Client: Which surface of the target does the binder cover?

Consultant: Mainly the face of several strands and a loop near the C-terminus, where hydrophobic patches lie among charged side chains. All structures and outcomes here are computer predictions, untested by experiment.

Client: The target is a DUF1949 domain-containing protein from Acetobacteraceae: GGLVRAYGGTAAECLRTAPSRPLVPMCGLTFHCGFSEHALMRARLLAMDATIEAETFGADGVDLRITLPQAREEEARARITDITRGQAVIRVVEDPDPETH

The starting nanobody, numbered sequentially rather than by an antibody scheme, is: QVQLVESGGGLVQAGGSLRLSCAASGITFSRYDMAWYRQDPGKQRALVARITEFGTIQYDDSVKGRFTISRDNAKNTVHLQMNSLKPEDTAVYYCNADRFFLGLNYWGQGTQVTVSS

Here is the predicted structure of the unmutated complex.
């Protein structure tokens, strides 16, 4: 796959050195959850074969950055929403800066 | 073009305060993790404080309780309030903008902070 500058793991090589290359389109999701939700969140996301690319721990919770097949994006959003009782703001990776083109 | 412009550095006596500011342009600011790093002569840059796009904050242990990072997405700024300054806080401080999945990482030019005893 493509090289992602990953800073929760190996910076320049994270996604480009991931396990087997996916043959399907992938998506990335980023969101925040509380500490009380974190263990269940990990278990449910891993059970649907999402990859947790980074976790950033703060005083009140954890930011998660995950990848998964795009066909499963809607399912992942539903799981995150259920676990966080609608509080999570889920952001997709596809938001280029207006002045970088 | 992307620009990160730091301000607010200077000379201050130990025990004093400074407020660093970083103004960003050319990025969708709210989607970036923003950070302050410091660099001592001959060393690599070291994280001082980070605030993610979701507002999750991390501090280096040496500054917890003394420094406060904040961001204003409406003004495209990130700040570092530096209280109870010590001579060991003397360094060049850099603003950093990072967007994990896109592999985008930008640096400011740095601002000198000097704390005299």
């Amino acid at each position: 796959g493509g090289l992602v500058r990953a800073y929760g793991g190996t910076a320049a090589e994270c996604l480009r050195t991931a396990p087997s290359r996916p043959l399907v389109p992938m998506c990335g999701l980023t969101f925040h959850c509380g500490f009380s939700e974190h263990a269940l969140m990990r278990a449910r996301l891993l059970a649907m074969d999402a990859t947790i690319e980074a976790e950033t721990f703060g005083a009140d919770g954890v930011d998660l950055r995950i990848t998964l097949p795009q066909a499963r994006e809607e399912e992942a959003r539903a799981r995150i929403t259920d676990i966080t009782r609608g509080q999570a703001v889920i952001r997709v990776v596809e938001d280029p800066d207006p002045e970088t083109h | 073009q992307v620009q990160l412009v730091e301000s607010g550095g200077g000379l201050v006596q130990a025990g004093g305060s400074l407020r660093l500011s970083c103004a960003a342009s050319g990025i969708t600011f709210s989607r970036y993790d923003m950070a302050w790093y410091r660099q001592d002569p001959g060393k690599q840059r070291a994280l001082v404080a980070r605030i993610t796009e979701f507002g999750t904050i991390q501090y280096d242990d040496s500054v917890k309780g003394r420094f406060t990072i904040s961001r204003d997405n409406a003004k495209n700024t990130v700040h570092l309030q530096m209280n109870s300054l010590k001579p060991e806080d003397t360094a060049v401080y850099y603003c950093n903008a990072d967007r994990f999945f896109l592999g985008l990482n930008y640096w400011g030019q740095g601002t000198q902070v000097t704390v005299s005893s």

What comes of the binder swaps Phe101→Leu and Leu102→Arg in CDR3?

Consultant: Predicted binding is improved, and this variant becomes the parent sequence. The pose shifts, and Leu101 keeps only target Glu53 from the broad patch that Phe101 covered. Arg102 still rests on target Val93, adding contact with Glu94 and hydrogen bonds to the Val93 and Asp95 backbone. A long, positive side chain plausibly suits this acidic stretch, though neither swap is isolated.

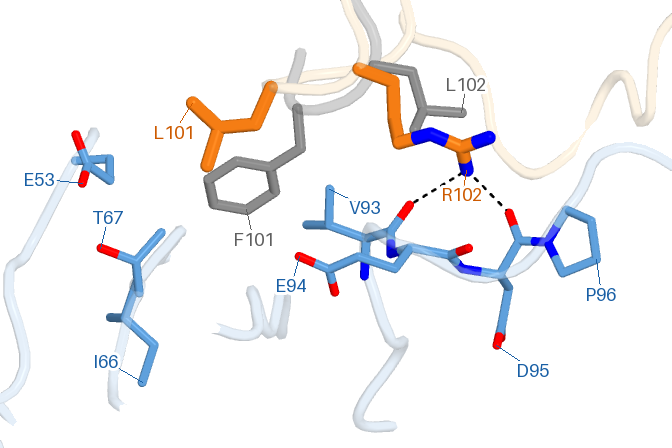
Phe101→Leu and Leu102→Arg near target Glu53, Val93 and Asp95, with old side chains gray, new ones orange and the target blue. Each close-up shows one of several predicted models, with close polar atoms joined by dashes; the discussion ignores those that don't recur across predictions.

Client: What about Leu101→Ile?

Consultant: Predicted affinity decreases sharply. Residue 101 trades target Glu53 for Val93, the pose shifts, and binder Arg102 loses its hydrogen bond to the Val93 backbone. Isoleucine branches closer to the main chain, which may fit poorly here.

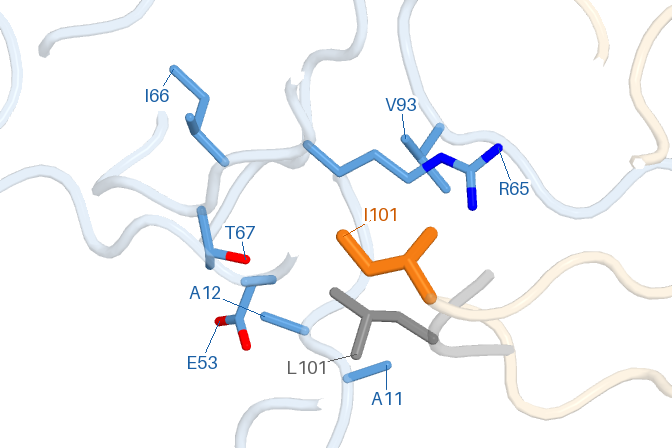
Leu101→Ile near target Glu53 and Val93, with the old binder overlaid on the new pose.

Client: And Asp33→Glu in CDR1 with Arg102→Met?

Consultant: The pair is expected to hurt badly, and no reliable pose emerges. In the parent sequence, Asp33 forms a salt bridge with target Arg65. Glutamate changes that reach, while methionine cannot make arginine's side-chain hydrogen bonds.

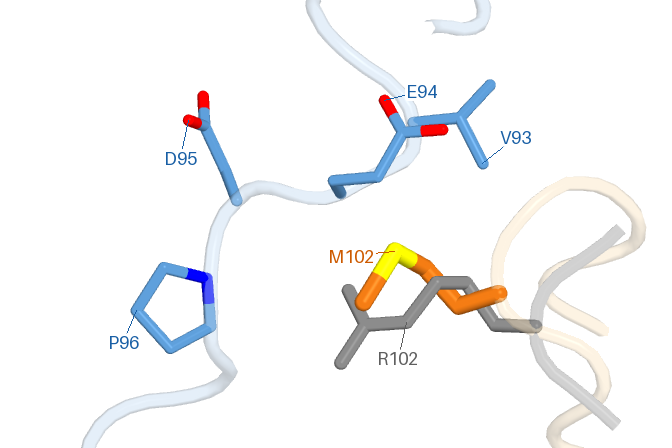
Arg102→Met overlaid on the earlier pose, beside target Val93 to Pro96.

Client: How about Tyr32→Val in CDR1, with Glu53→His and Phe54→Ile in CDR2?

Consultant: Predicted binding is greatly reduced, with no dependable placement. Tyr32 was hydrogen-bonded to target Asp97, binder Glu53 paired with target Arg65 and Arg91, and Phe54 lay against target Thr30, Phe31 and His32. A hydroxyl, a charge and a broad ring vanish together, so the blame cannot be divided.

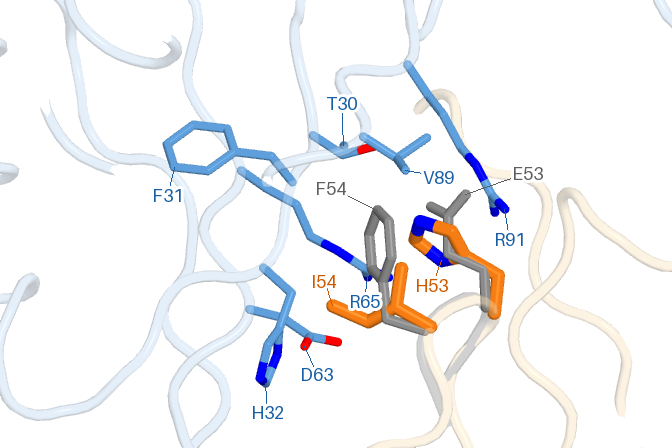
Phe54→Ile and Glu53→His overlaid on the earlier pose, near target His32, Arg65 and Arg91.

Client: What happens with Thr28→Leu, Thr52→Asp and Arg102→Gln?

Consultant: Predicted affinity decreases steeply, and the pose is uncertain. Thr28 in CDR1 only grazed the target, but Thr52 in CDR2 hydrogen-bonded to target Asp63, which an aspartate could repel. Glutamine also removes the positive charge beside the target's acidic loop.

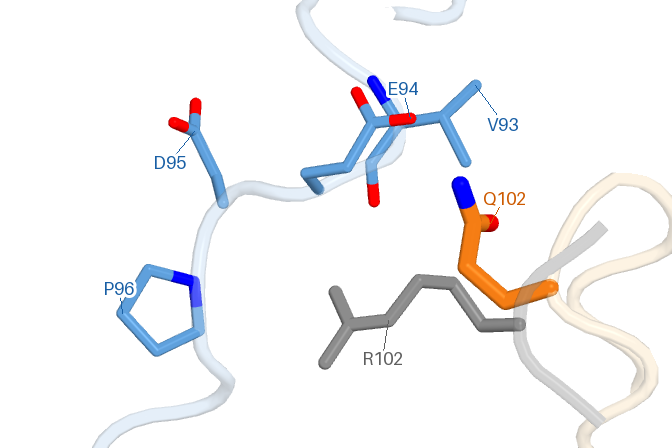
Arg102→Gln overlaid on the earlier pose, beside target Val93 to Pro96.

Client: Does Ile57→Val in CDR2 matter?

Consultant: Predicted binding is essentially unchanged, and the parent sequence stays. Both side chains merely brush the target around Phe57, so one methyl group probably counts for little.

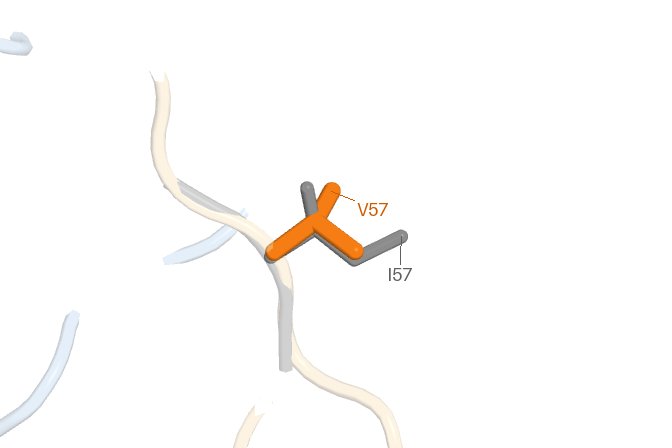
Ile57→Val, with the old binder overlaid on the new pose and no target residue close enough to draw.

Client: What about Phe100→Ile in CDR3?

Consultant: It is expected to help, and joins the parent sequence. Ile100 keeps the ring's contacts with target Ala54 and Arg65 but leaves target Glu53. The pose shifts and some hydrogen bonds go, while binder Leu101 gains packing against target Gly28, Arg65 and Val93. The smaller side chain may let its neighbour settle in.

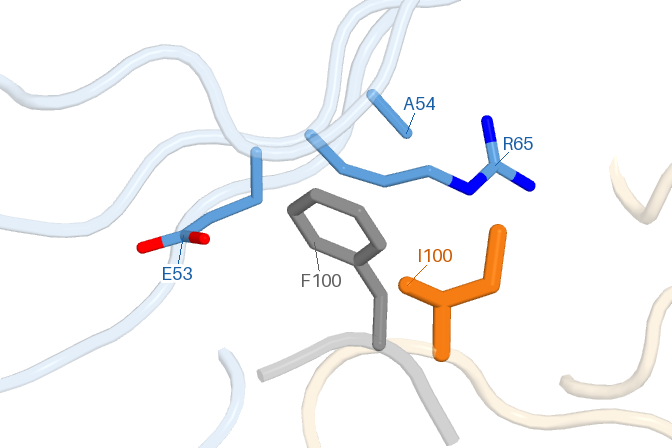
Phe100→Ile beside target Glu53, Ala54 and Arg65.

Client: And Tyr59→Arg in CDR2?

Consultant: Predicted binding is reduced. Neither residue touches the target consistently, but neighbouring binder Gln58 loses its hydrogen bond to the backbone of target Phe57, suggesting an indirect effect.

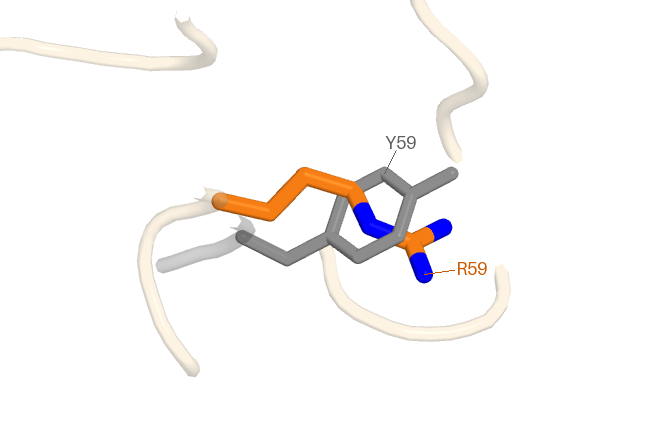
Tyr59→Arg, with no target residue close enough to draw.

Client: How does Arg99→Tyr in CDR3 fare?

Consultant: Predicted affinity decreases. Arg99 hardly met the target, whereas tyrosine lies against target Glu94 and Pro96 and hydrogen-bonds to the Glu94 backbone. However, the pose shifts: binder Glu53 loses its salt bridge to target Arg65, and binder Ile100 and Leu101 lose some packing. Those losses may outweigh the gains.

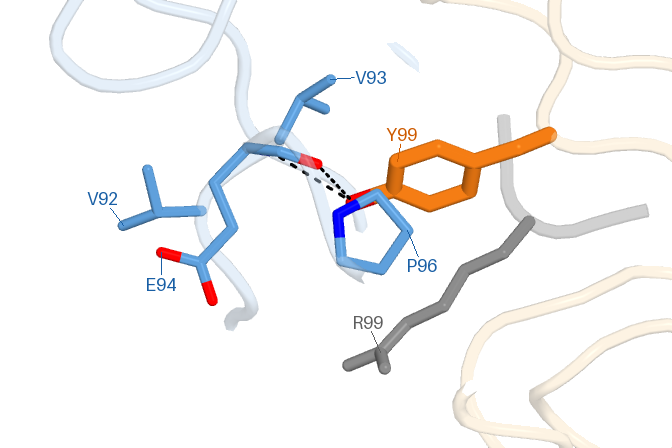
Arg99→Tyr beside target Val93, Glu94 and Pro96.

Client: What does Asp33→Glu do alone?

Consultant: It is expected to hurt severely, leaving no trustworthy pose. The charge is the same, so the salt bridge with target Arg65 seems to need aspartate's shorter reach. This swap could also account for the earlier result with Arg102→Met.

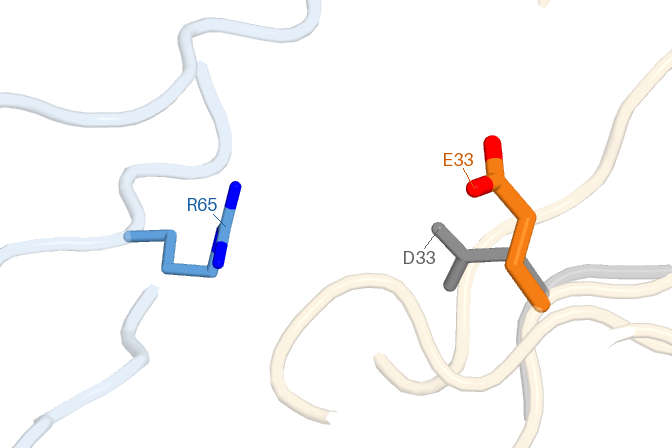
Asp33→Glu beside target Arg65.

Client: And Thr56→Asn with Gln58→Tyr in CDR2?

Consultant: Predicted binding is about the same, so neither is kept. Binder Thr56 hydrogen-bonded to target His32 and Asp63; Asn56 instead reaches the backbone of target Ile52. Tyr58 loses glutamine's contacts with target Thr56 and Phe57. The pose is different, so this says little about tolerance in the original arrangement.

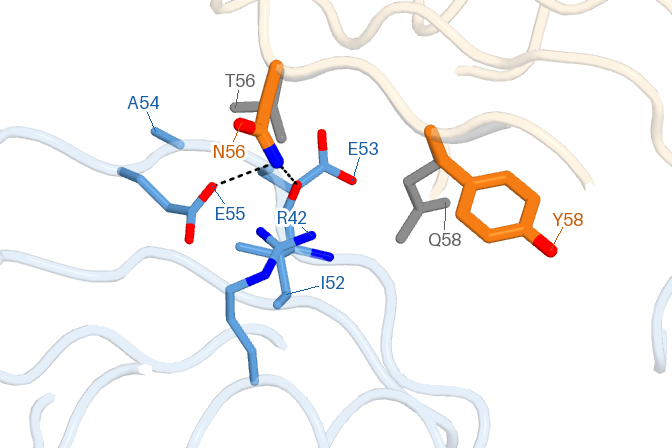
Thr56→Asn and Gln58→Tyr near target Ile52 to Glu55, with the old binder overlaid on the new pose.

Client: What about Phe54→Pro, Leu101→Tyr and Tyr106→Ile?

Consultant: Predicted binding is heavily reduced, with no convincing pose. Proline removes the ring lying against target Phe31 and His32 and constrains the backbone, while tyrosine may crowd leucine's site near target Gly28. Tyr106 in CDR3 made only glancing contact. No swap is isolated.

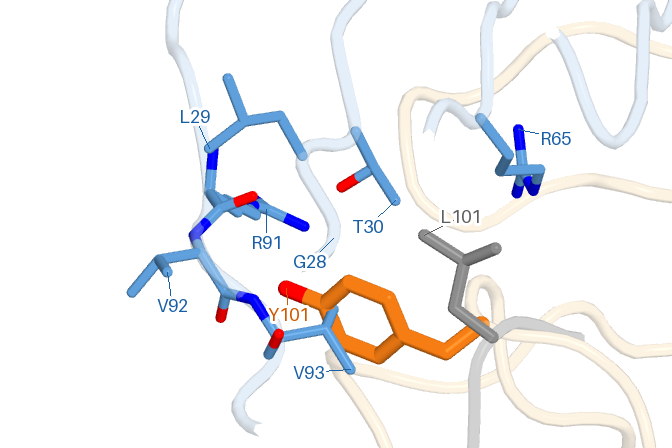
Leu101→Tyr overlaid on the earlier pose, near target Gly28, Arg65 and Val93.

Client: And Glu53→Asp, Ile57→Leu and Leu101→Asp?

Consultant: Together they are expected to hurt greatly, and placement becomes unreliable. Asp53 may fall short of target Arg65 and Arg91, while Asp101 puts a charge where leucine packed against target Val93. Position 57 scarcely touched the target, making it a less likely cause.

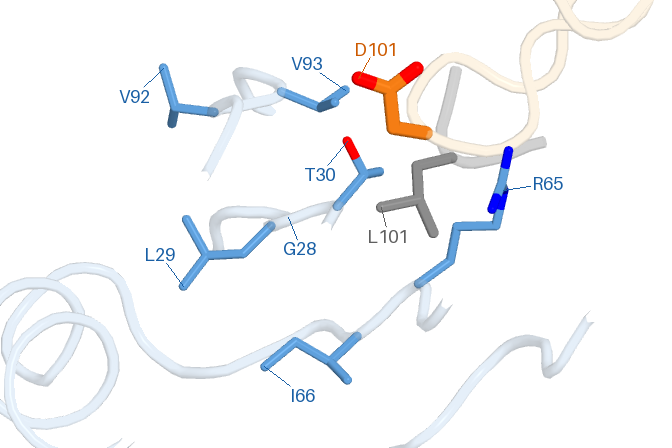
Leu101→Asp overlaid on the earlier pose, near target Gly28, Arg65 and Val93.

Client: How about Leu101→Phe, Arg102→Leu and Leu104→Glu in CDR3?

Consultant: Predicted affinity decreases drastically, without a credible pose. Restoring the starting pair changes the packing around target Val93 and removes Arg102's hydrogen bond, now to target Thr100. Leu104 had no stable contact, but a new negative charge near the target's acidic loop could also contribute.

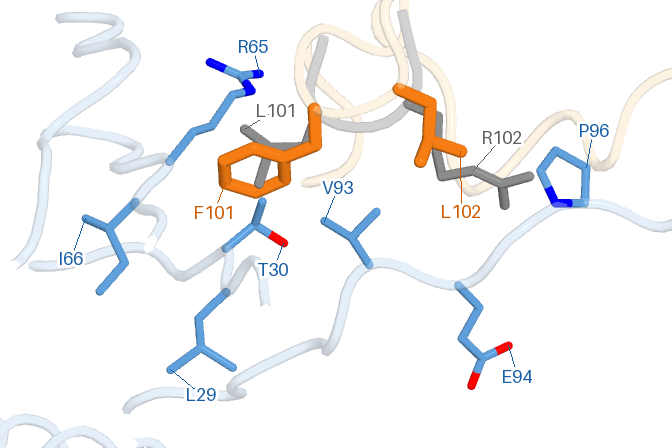
Leu101→Phe and Arg102→Leu near target Arg65, Val93 and Glu94.

Client: What comes of Arg31→Tyr in CDR1, with Asp98→Glu and Arg99→Tyr in CDR3?

Consultant: Predicted binding is greatly improved, and all three enter the parent sequence. Tyr31 still packs against target Arg91, giving up a hydrogen bond to the target backbone but also the like-charge repulsion. Asp98 had no lasting contact, whereas the longer Glu98 forms a salt bridge with target Arg5 and hydrogen-bonds to Tyr7. Tyr99 hydrogen-bonds to target Arg91 and rests on Val93.

In the shifted pose, binder Asp33 also pairs with target Arg5, and framework Leu47 meets target Leu3. Since Arg99→Tyr alone was unfavorable, its effect probably depends on the accompanying swaps, and none can take sole credit.

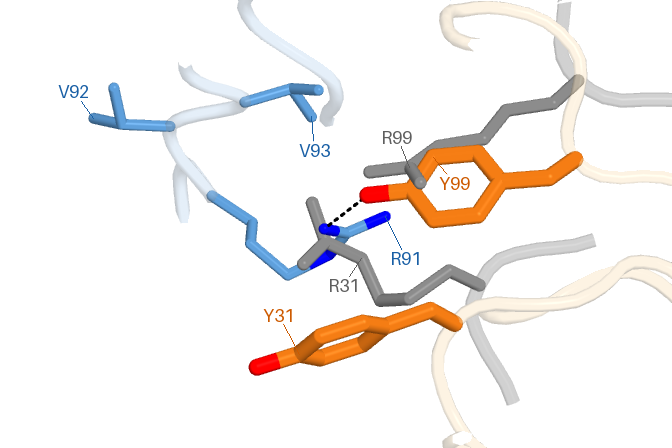
Arg99→Tyr and Arg31→Tyr beside target Arg91, Val92 and Val93.

Client: And Leu101→Phe by itself?

Consultant: Predicted affinity decreases. The ring adds target Thr30 and Thr67, but loses leucine's contact with target Glu53 and its main-chain hydrogen bond to Asp97. Binder Tyr99 also leaves target Val93. The extra bulk seems to disturb the surrounding fit.

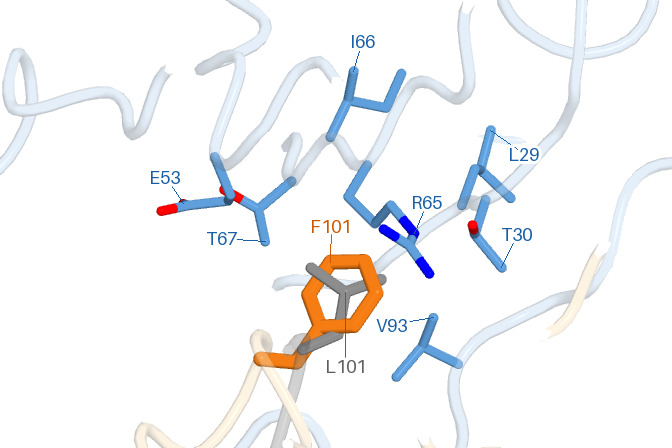
Leu101→Phe among target Thr30, Glu53, Thr67 and Val93.

Client: What about Leu101→Ile with Arg102→Ser?

Consultant: That is expected to hurt substantially. Ile101 loses target Glu53, Arg65 and the main-chain bond to Asp97. Short Ser102 only skims target Asp95, giving up arginine's contacts with Val93 and the Glu94 backbone. Both may contribute, and isoleucine was already unfavorable alone.

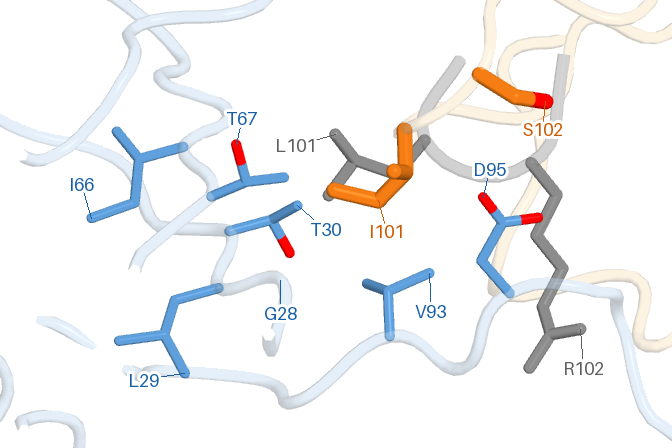
Leu101→Ile and Arg102→Ser near target Gly28, Val93 and Asp95.

Client: And Arg50→Ile with Glu53→Tyr in CDR2?

Consultant: Predicted binding is sharply reduced, and no firm pose remains. Isoleucine removes a like charge beside target Arg5, though Arg50 also packed against it. Tyrosine cannot replace binder Glu53's salt bridges with target Arg65 and Arg91, which is the likelier cost, though not isolated.

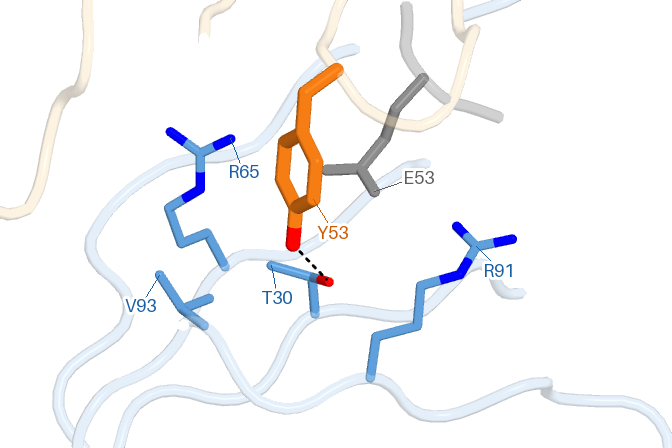
Glu53→Tyr near target Thr30, Arg65 and Arg91.

Client: Which design is best overall?

Consultant: The one carrying Arg31→Tyr, Asp98→Glu, Arg99→Tyr, Phe100→Ile, Phe101→Leu and Leu102→Arg. Its predicted binding is greatly improved over the start, and its interface is modelled with confidence.

Its sequence is: QVQLVESGGGLVQAGGSLRLSCAASGITFSYYDMAWYRQDPGKQRALVARITEFGTIQYDDSVKGRFTISRDNAKNTVHLQMNSLKPEDTAVYYCNAEYILRGLNYWGQGTQVTVSS

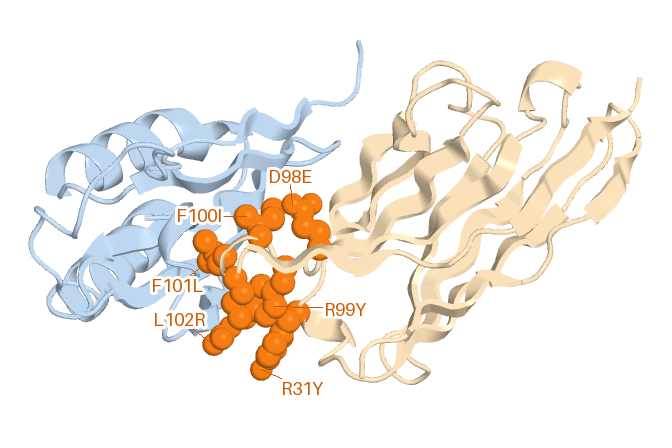
The final complex, with the target pale blue, the binder pale orange and side chains that differ from the start as orange spheres.

Client: So what does this target want from a binder?

Consultant: The predictions favor acids of suitable length facing its arginines: binder Asp33 for target Arg5 and Arg65, Glu53 for Arg65 and Arg91, and Glu98 for Arg5. They favor binder Tyr31 and Tyr99 beside target Arg91, in combination with Glu98. CDR3 does best with aliphatic Ile100 and Leu101 against the target's strands, and Arg102 reaching its acidic loop. Binder Phe54 covers target Thr30 to His32, with Thr52 and Thr56 hydrogen-bonding to target Asp63, though these are not varied singly.

The predictions argue against lengthening binder Asp33, putting isoleucine or phenylalanine at 101, or placing arginine at 59. Replacing binder Glu53, Phe54 or Arg102 also looks risky, although that evidence comes only from combined swaps.